A binder for this site on an archaeal PPM-type phosphatase domain-containing protein faces a mixed chemical problem. Nonpolar side chains lie among charged ones, spread over a helix, a strand and several loops, so covering the greasy parts also means accommodating polar groups that would otherwise sit in water.

The target sequence is: MSRVISTGVGNRAWGISHPGPREKNEDALLIQPLGDAYLLAVADGLGGHGGGDVASKAAVETLQETFEREYTEGFGLKDVEDLLRKAYKDAHRRIMEMSPEPGKTGTTMVAAFVRDETAVIANTGDSRAYLIRDGRVISRTRDHSIVEELLERGVIGEEEVRSHPMRHVVTKALGIELAVDTYVWGIEEDDVLLLSTDGLHDVLDDGEIAKLASQGGPKEAAERLVGEALKVAEDNITVIVFKRG

The starting design, a helical minibinder of 93 residues, is: MDLKDELDALGIKVPEYIIIKAAKLFLKALEKMDESESDEEFEEAIEEFEEVAEEYLEEVEENGDDDEESEEFVEGLKILFEELLELFRKRAR

Predicted structure:
């Protein structure tokens, strides 16, 4: 049975990766200080034939290595955005090169670079980043998923998303189908930035997530989120809570 | 019950990369449907999706082994495409 990972940086950031009821944990996480900035990521490995854990790990390692090699404090926001896109492209290529059958193993990844009052987010897949203020989700990444497409086109309503038969169908993944969305969010004192794989947000709605994430410090919030999700968990659960203070 | 649960209950395993490719075909067809201005254009979009899905299934069969795993794999793809087609037809209603 895979180990539970619980790790963080002071009172600033905390992450937990829990296998849930699964034998294997194919999720990965990254919490990396970069001087006055932080690099955060969660990845959800896909494939089910033992390659997903390799893919998710390769994605976060490539992201970490790219920023350690190339990031400097002189970077503006556009430079950071470009570096995130480069890291995602490099991770996509690395996963394809490592696979005995290229294009058949992959991972989601949502990443956040946080410096001062700004978070720069990158996303491929249906892992998510949330910006939470005053106990409410005020921004969230868009899933690369069938149900997101159906919702945007008005084919289904919001109330149908969580119970939809295709709720787990992603449309993009590193190593399989490359696409990267980026976001720039302004963050304020006491805001919560949450990164999660679908093991969390498949079982907790946005209101529950915002409520649990807003209470206590990052470690306490991460433990409450994972603890609540574990009551009904069917999948790996990975979260990172970052609090600007 | 989601799509993966339905396939698992039938003992059919479809690799995630195939599910992603099928989803891509569905999204392409959905985009065409949004551009349609008449019932005729809508029906043409459905027919194009069906043709692409059939071509994809033929490609998988030609490149797979002639064993039980390959047959289960193709059957899983057919079920996935039928579910996607049903979503198309619900929109027409």

All structures and binding outcomes here are computed predictions, not measurements.

The binder's second helix runs from target Leu46, past the loop bearing Val169 and Val170, to the target helix carrying Ile146, Leu150 and Arg153. Its fourth helix covers target Met166, and its N-terminus meets target Pro165, Arg167 and His168. Each round is compared with the working design, the best so far, and only substitutions from an improving round are carried forward.

Round 1 makes p.Ala23Tyr/p.Lys24His in the second helix. Ala23 rests against target Ile146, and Lys24 forms a salt bridge with target Glu177. Predicted binding is reduced. The binder can no longer be placed reliably, so its new contacts are unknown. Crowding by tyrosine or loss of lysine's charge could each be responsible.

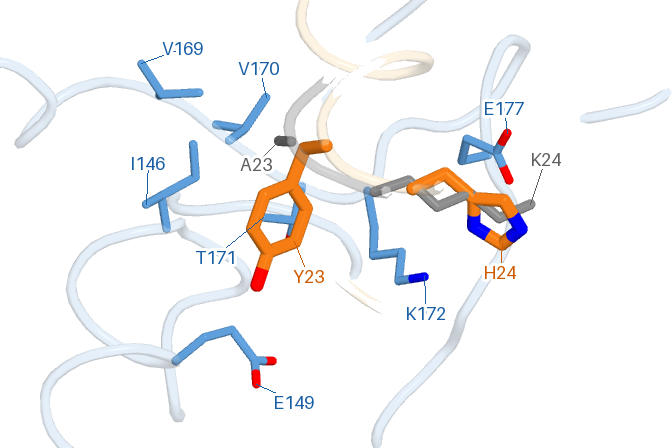
The p.Ala23Tyr/p.Lys24His substitutions near target Ile146, Thr171 and Glu177, with old side chains gray, new ones orange and target residues blue. In every panel, a dashed line is a polar contact in that particular model; a bond that most other predictions lack is treated as absent in the text.

Round 2, p.Tyr17Phe, removes the hydroxyl from a second-helix residue that hydrogen-bonds to target Lys104 and lies against both it and Ile176. Predicted binding is unchanged. Phenylalanine keeps both packing contacts without the hydrogen bond, which suggests that this bond adds little.

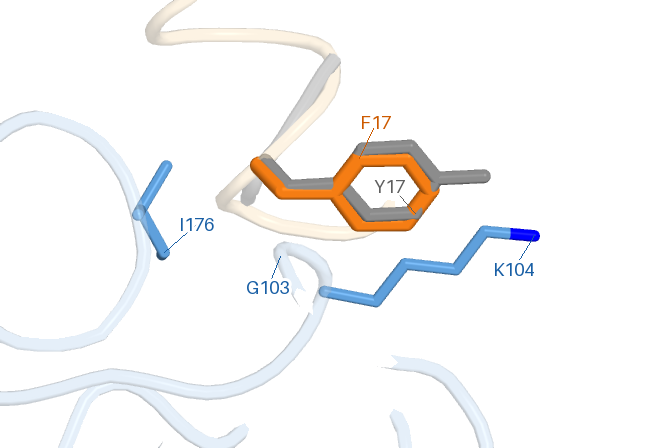
The p.Tyr17Phe substitution beside target Gly103, Lys104 and Ile176.

In round 3, p.Arg91Asp reverses a charge in the fourth helix, where arginine touches target Val155. The substitution is predicted to be tolerated, without gain. Aspartate touches the same valine, and with no charged partner engaged, the sign of the charge probably matters little.

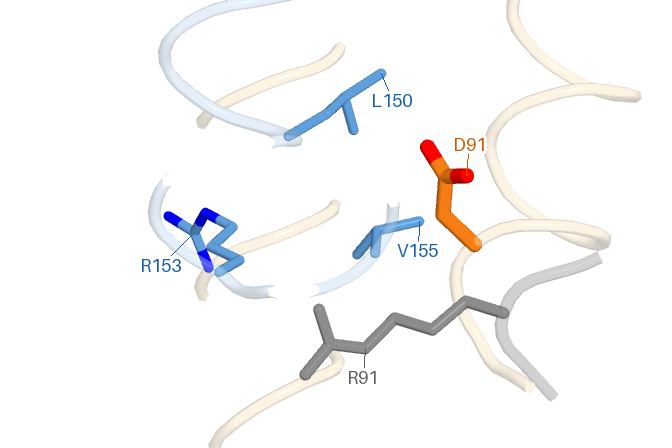
The p.Arg91Asp substitution with target Leu150, Arg153 and Val155.

Round 4 tries p.Ile20Leu, at a second-helix position lying against target Val170, Thr171 and Ile176. Predicted binding stays about the same. Leucine keeps those neighbors and adds target Lys172, so the two isomers seem to cover this surface comparably.

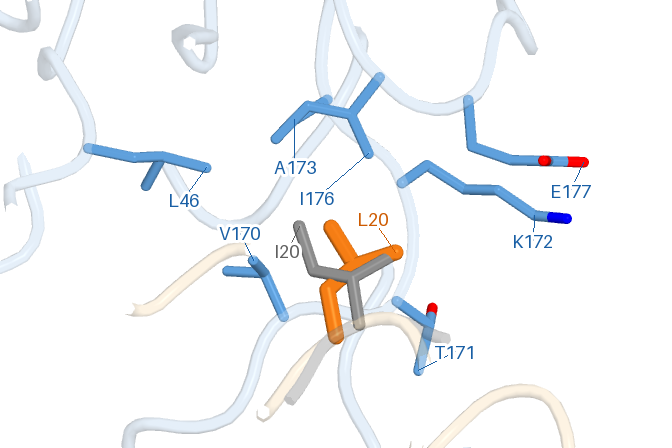
The p.Ile20Leu substitution among target Val170, Thr171, Lys172 and Ile176.

Round 5 brings p.Asp34Leu, farther along the same helix, where aspartate forms a salt bridge with target Arg153. This is predicted to improve binding, and Leu34 joins the working design. Leucine lies against the arginine, while binder Glu31 takes over the salt bridge. Arginine has a hydrocarbon stem as well as a charged tip, and the binder may now satisfy both.

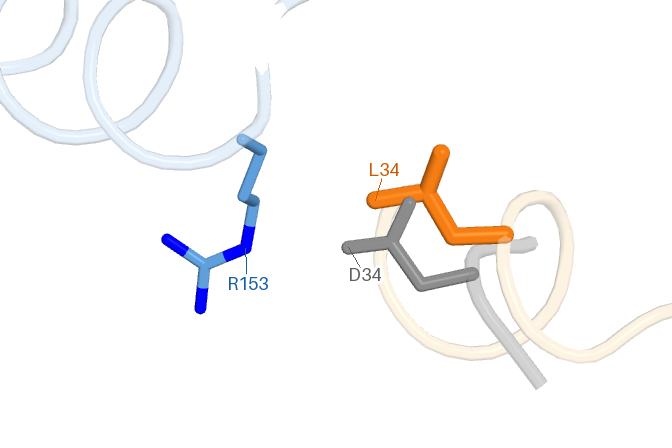
The p.Asp34Leu substitution beside target Arg153.

Round 6 makes p.Ala23Gln, replacing the methyl group that meets target Ile146. The variant is expected to be a much weaker binder, and no dependable arrangement of the complex emerges. Both larger residues tried here accompany a loss, so the helix probably sits too close to the target to admit a long side chain.

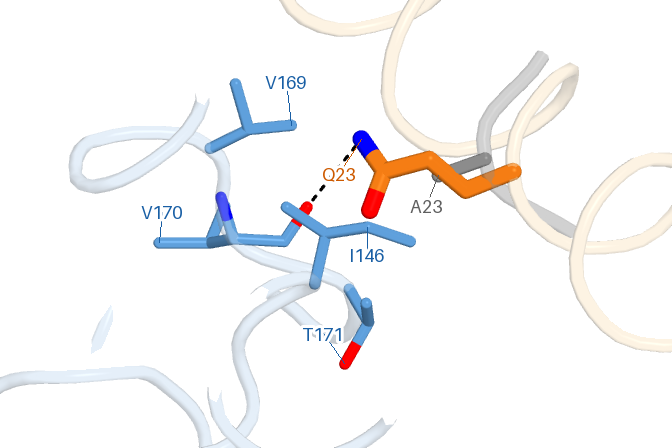
The p.Ala23Gln substitution with target Ile146, Val169, Val170 and Thr171.

Round 7 combines p.Gly11Asp/p.Glu16Ser. Gly11 is in a loop with no lasting target contact, and Glu16, early in the second helix, touches target Leu46. The pair is predicted to be advantageous, and both are kept. Ser16 still touches Leu46 and gains a backbone-to-backbone hydrogen bond with target Gly47, while binder Pro15 settles against target Gly48. A smaller side chain may let the backbones approach, although Asp11, which makes no steady contact, could contribute by shaping the loop.

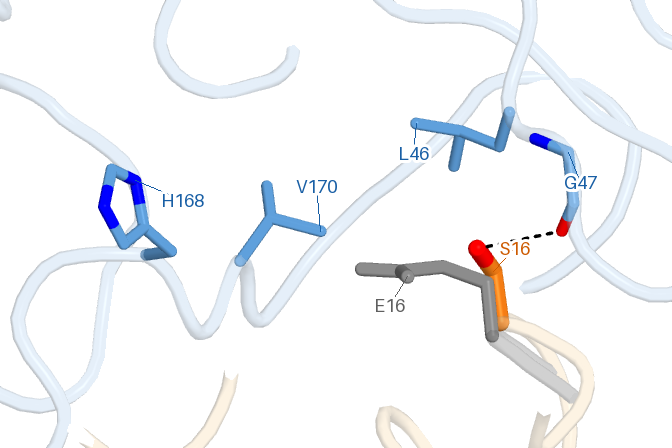
The p.Glu16Ser substitution near target Leu46, Gly47, His168 and Val170.

Round 8 introduces p.Glu31Asp/p.Asn63Glu/p.Leu87Ile. Glu31 pairs with target Arg153, Asn63 in the third helix has no steady partner, and Leu87 in the fourth meets target Leu150, His164 and Met166. Predicted binding is improved, and all three carry forward. Asp31 preserves the salt bridge, and Ile87 retains Leu150 and His164 while binder Leu3 picks up Met166. Glu63 forms a new salt bridge with target Lys104, though it also nears the like-charged target Glu101. That bridge is a plausible source of the gain, but the three effects cannot be separated.

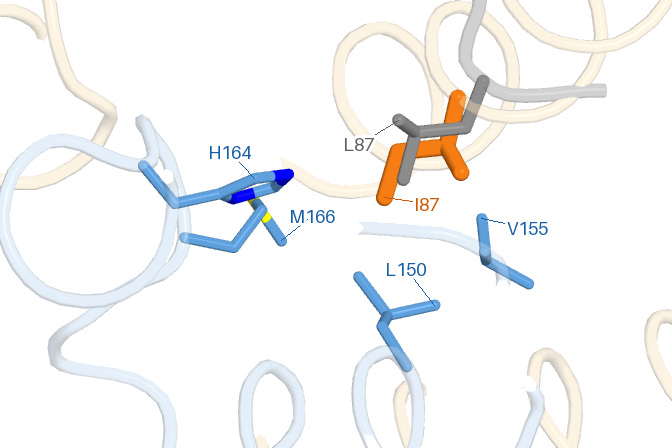
The p.Leu87Ile substitution among target Leu150, Val155, His164 and Met166.

Round 9 applies p.Phe26His/p.Leu27Glu in the middle of the second helix. Phe26 covers target Ile146 and Leu150, and Leu27 meets target Ile146 and Glu149. Predicted binding is sharply reduced, and the model finds no reliable placement. Polar groups are costly to bury against hydrocarbon, and the new glutamate may also be repelled by Glu149.

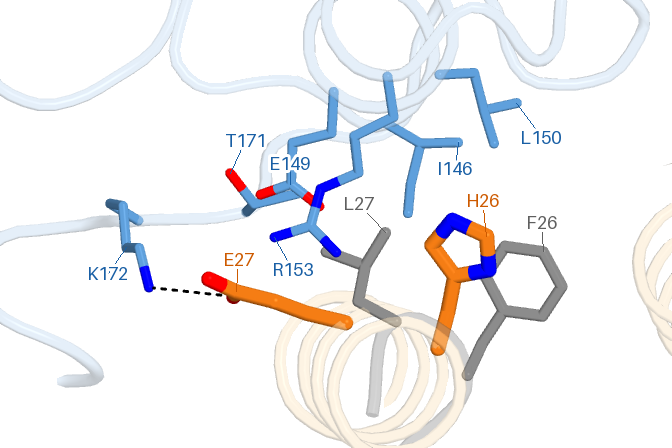
The p.Phe26His/p.Leu27Glu substitutions facing target Ile146, Glu149 and Leu150.

In round 10, p.Ala9Glu alters a first-helix residue with no persistent target contact. Predicted binding is unchanged. Glutamate finds no partner either, which probably explains the indifference despite small contact shifts elsewhere.

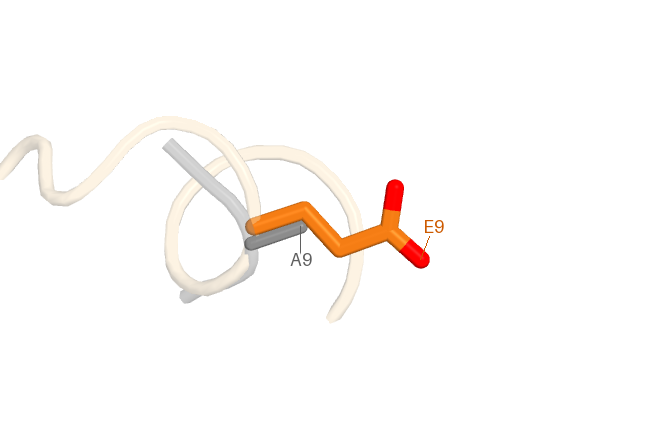
The p.Ala9Glu substitution, with no target residue close enough to draw.

Round 11 makes p.Leu3Phe/p.Phe26Ile. Leu3, in the first helix, shares a backbone hydrogen bond with target Pro165 and touches Met166, while Phe26 spans target Ile146 and Leu150. The combination is predicted to be severely damaging. The binder shifts: Phe3 touches Pro165 without the hydrogen bond, Ile26 only grazes Ile146, and binder Asp2 loses its salt bridge to target Arg167. Two anchoring regions appear disturbed, and either substitution could be responsible.

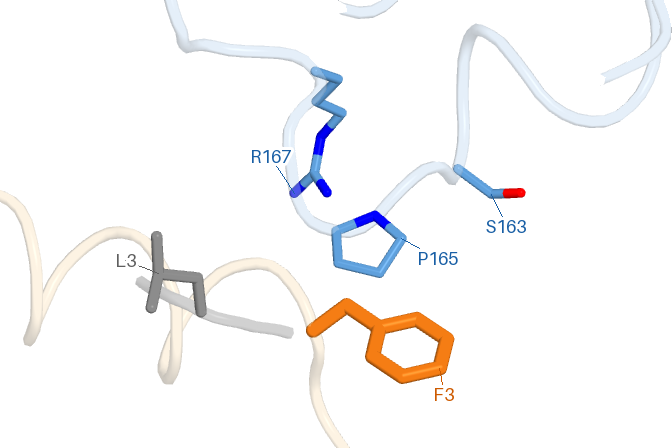
The p.Leu3Phe substitution near target Ser163, Pro165 and Arg167, with the old binder laid onto the new pose.

Round 12 tests p.Val14Ile/p.Ser38Thr/p.Arg91Glu. Of the two loop residues, Val14 brushes target Gly48 and Ser38 has no steady contact; Arg91 now only skims target Gly154 and Val155. The set is predicted to be tolerated but brings no advantage. Ile14 and Thr38 have no lasting partners, and Glu91 just reaches Val155, so these positions look peripheral.

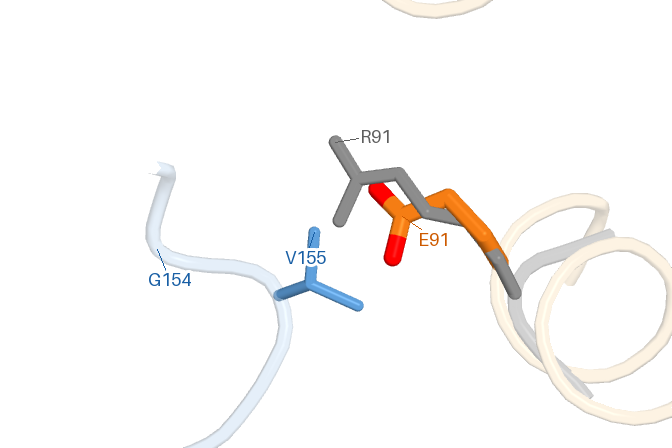
The p.Arg91Glu substitution beside target Gly154 and Val155.

Round 13 makes p.Phe26Val alone, replacing the ring that lies over target Ile146 and Leu150. This is predicted to impair binding greatly. Valine hardly reaches Ile146 and misses Leu150, and binder Ile20 loses target Val170. Being nonpolar is apparently not enough here: the position seems to need phenylalanine's size and reach, and a beta-branched residue may also suit the helix less well.

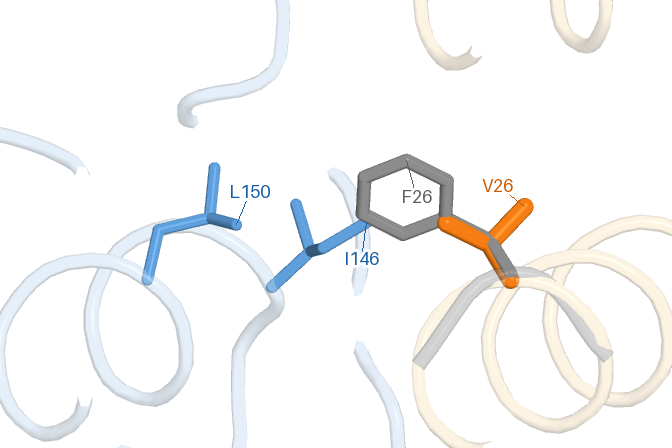
The p.Phe26Val substitution facing target Ile146 and Leu150.

Round 14 pairs p.Lys24His/p.Ile87Leu. Lys24 holds its salt bridge with target Glu177, and Ile87 rests on target Leu150 and His164. A far weaker binder is expected. His24 makes only glancing contacts, Leu87 scarcely meets target Met166, and the binder's N-terminus loses its hydrogen bond to target Pro165. Histidine is shorter than lysine and mostly neutral, and leucine occupied position 87 in earlier working designs, so the broken Glu177 bridge is the likelier cause, though it is never tested alone.

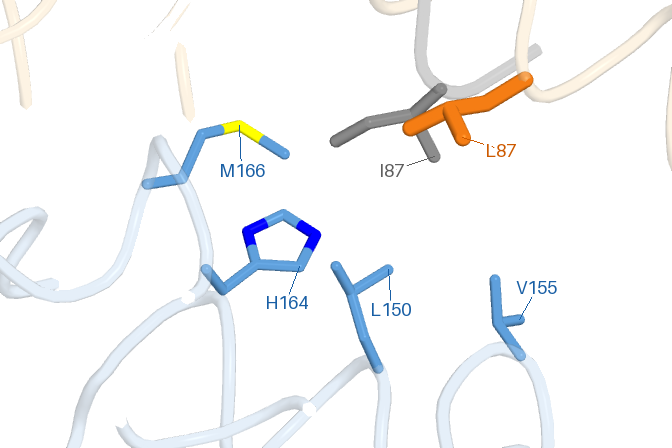
The p.Ile87Leu substitution with target Leu150, Val155, His164 and Met166.

Round 15 tries p.Ile20Met, where isoleucine contacts target Val170, Thr171 and Ile176. Predicted binding is essentially unchanged. Methionine keeps Ile176 but trades the others for target Lys172 and Ala173. As with leucine, this surface seems to accept different nonpolar shapes of similar size.

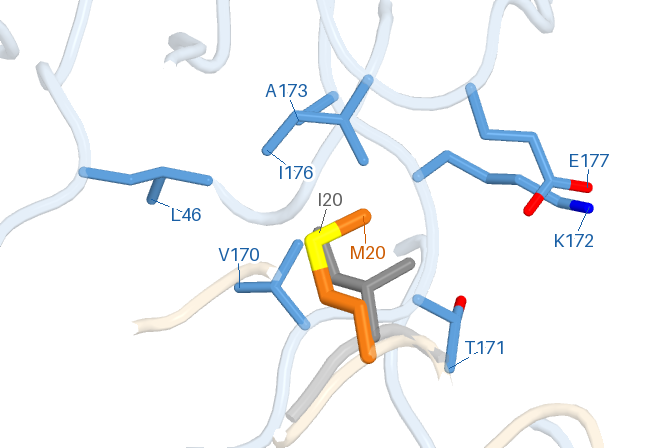
The p.Ile20Met substitution among target Val170, Thr171, Lys172, Ala173 and Ile176.

Round 16 introduces p.Lys13Tyr/p.Glu83Tyr. Lys13 is a loop residue without a stable target contact, and Glu83 in the fourth helix touches target Met166. The variant is expected to be a stronger binder, and both tyrosines are kept. Tyr13 hydrogen-bonds to the backbone of target Gly47 and lies against Gly48 and His49, as binder Pro15 and Tyr17 give up contacts on that loop. Tyr83 covers target Pro165 as well as Met166. Broad rings probably cover these loops better than flexible charged chains do, although neither can be credited alone.

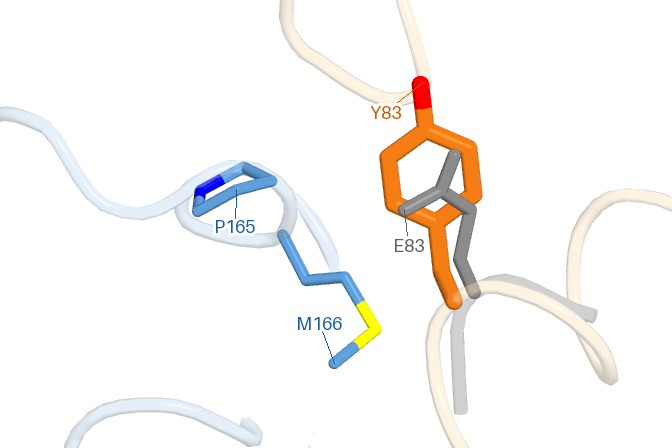
The p.Glu83Tyr substitution beside target Pro165 and Met166.

This working design is the best overall. It carries p.Gly11Asp/p.Lys13Tyr/p.Glu16Ser/p.Glu31Asp/p.Asp34Leu/p.Asn63Glu/p.Glu83Tyr/p.Leu87Ile, its interface is modelled with confidence, and its predicted binding is greatly improved over the start.

Its sequence is: MDLKDELDALDIYVPSYIIIKAAKLFLKALDKMLESESDEEFEEAIEEFEEVAEEYLEEVEEEGDDDEESEEFVEGLKILFEYLLEIFRKRAR

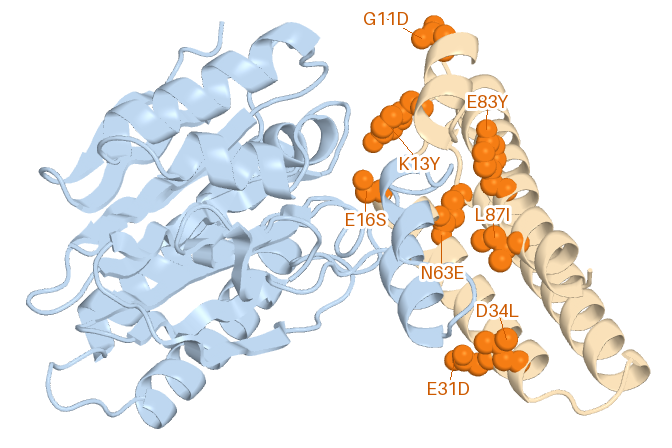
The whole final complex, with the target pale blue, the binder pale orange and side chains that differ from the start as orange spheres.

The predictions favor a binder whose second helix carries the center of the interface. That means a large aromatic side chain at position 26 over target Ile146 and Leu150, a small one at 23 and, on less direct evidence, leucine at 27 and lysine at 24 facing target Glu177. Position 20 accepts isoleucine, leucine or methionine, and position 17 accepts tyrosine or phenylalanine.

Around that center, the favored design meets target Arg153 with leucine at 34 and an acid at 31. Other features arrive in groups, so their individual worth is less certain: serine at 16 and tyrosine at 13 by the target's Gly47 loop, glutamate at 63 for target Lys104, and tyrosine at 83 and isoleucine at 87 around target Met166. The models also favor leaving binder Asp2 and Leu3 paired with target Arg167 and Pro165. They argue against bulk at 23, smaller side chains at 26, polar groups over target Ile146 and histidine in place of Lys24, and they show little to gain from the changes tried at binder positions 9, 14, 38 and 91.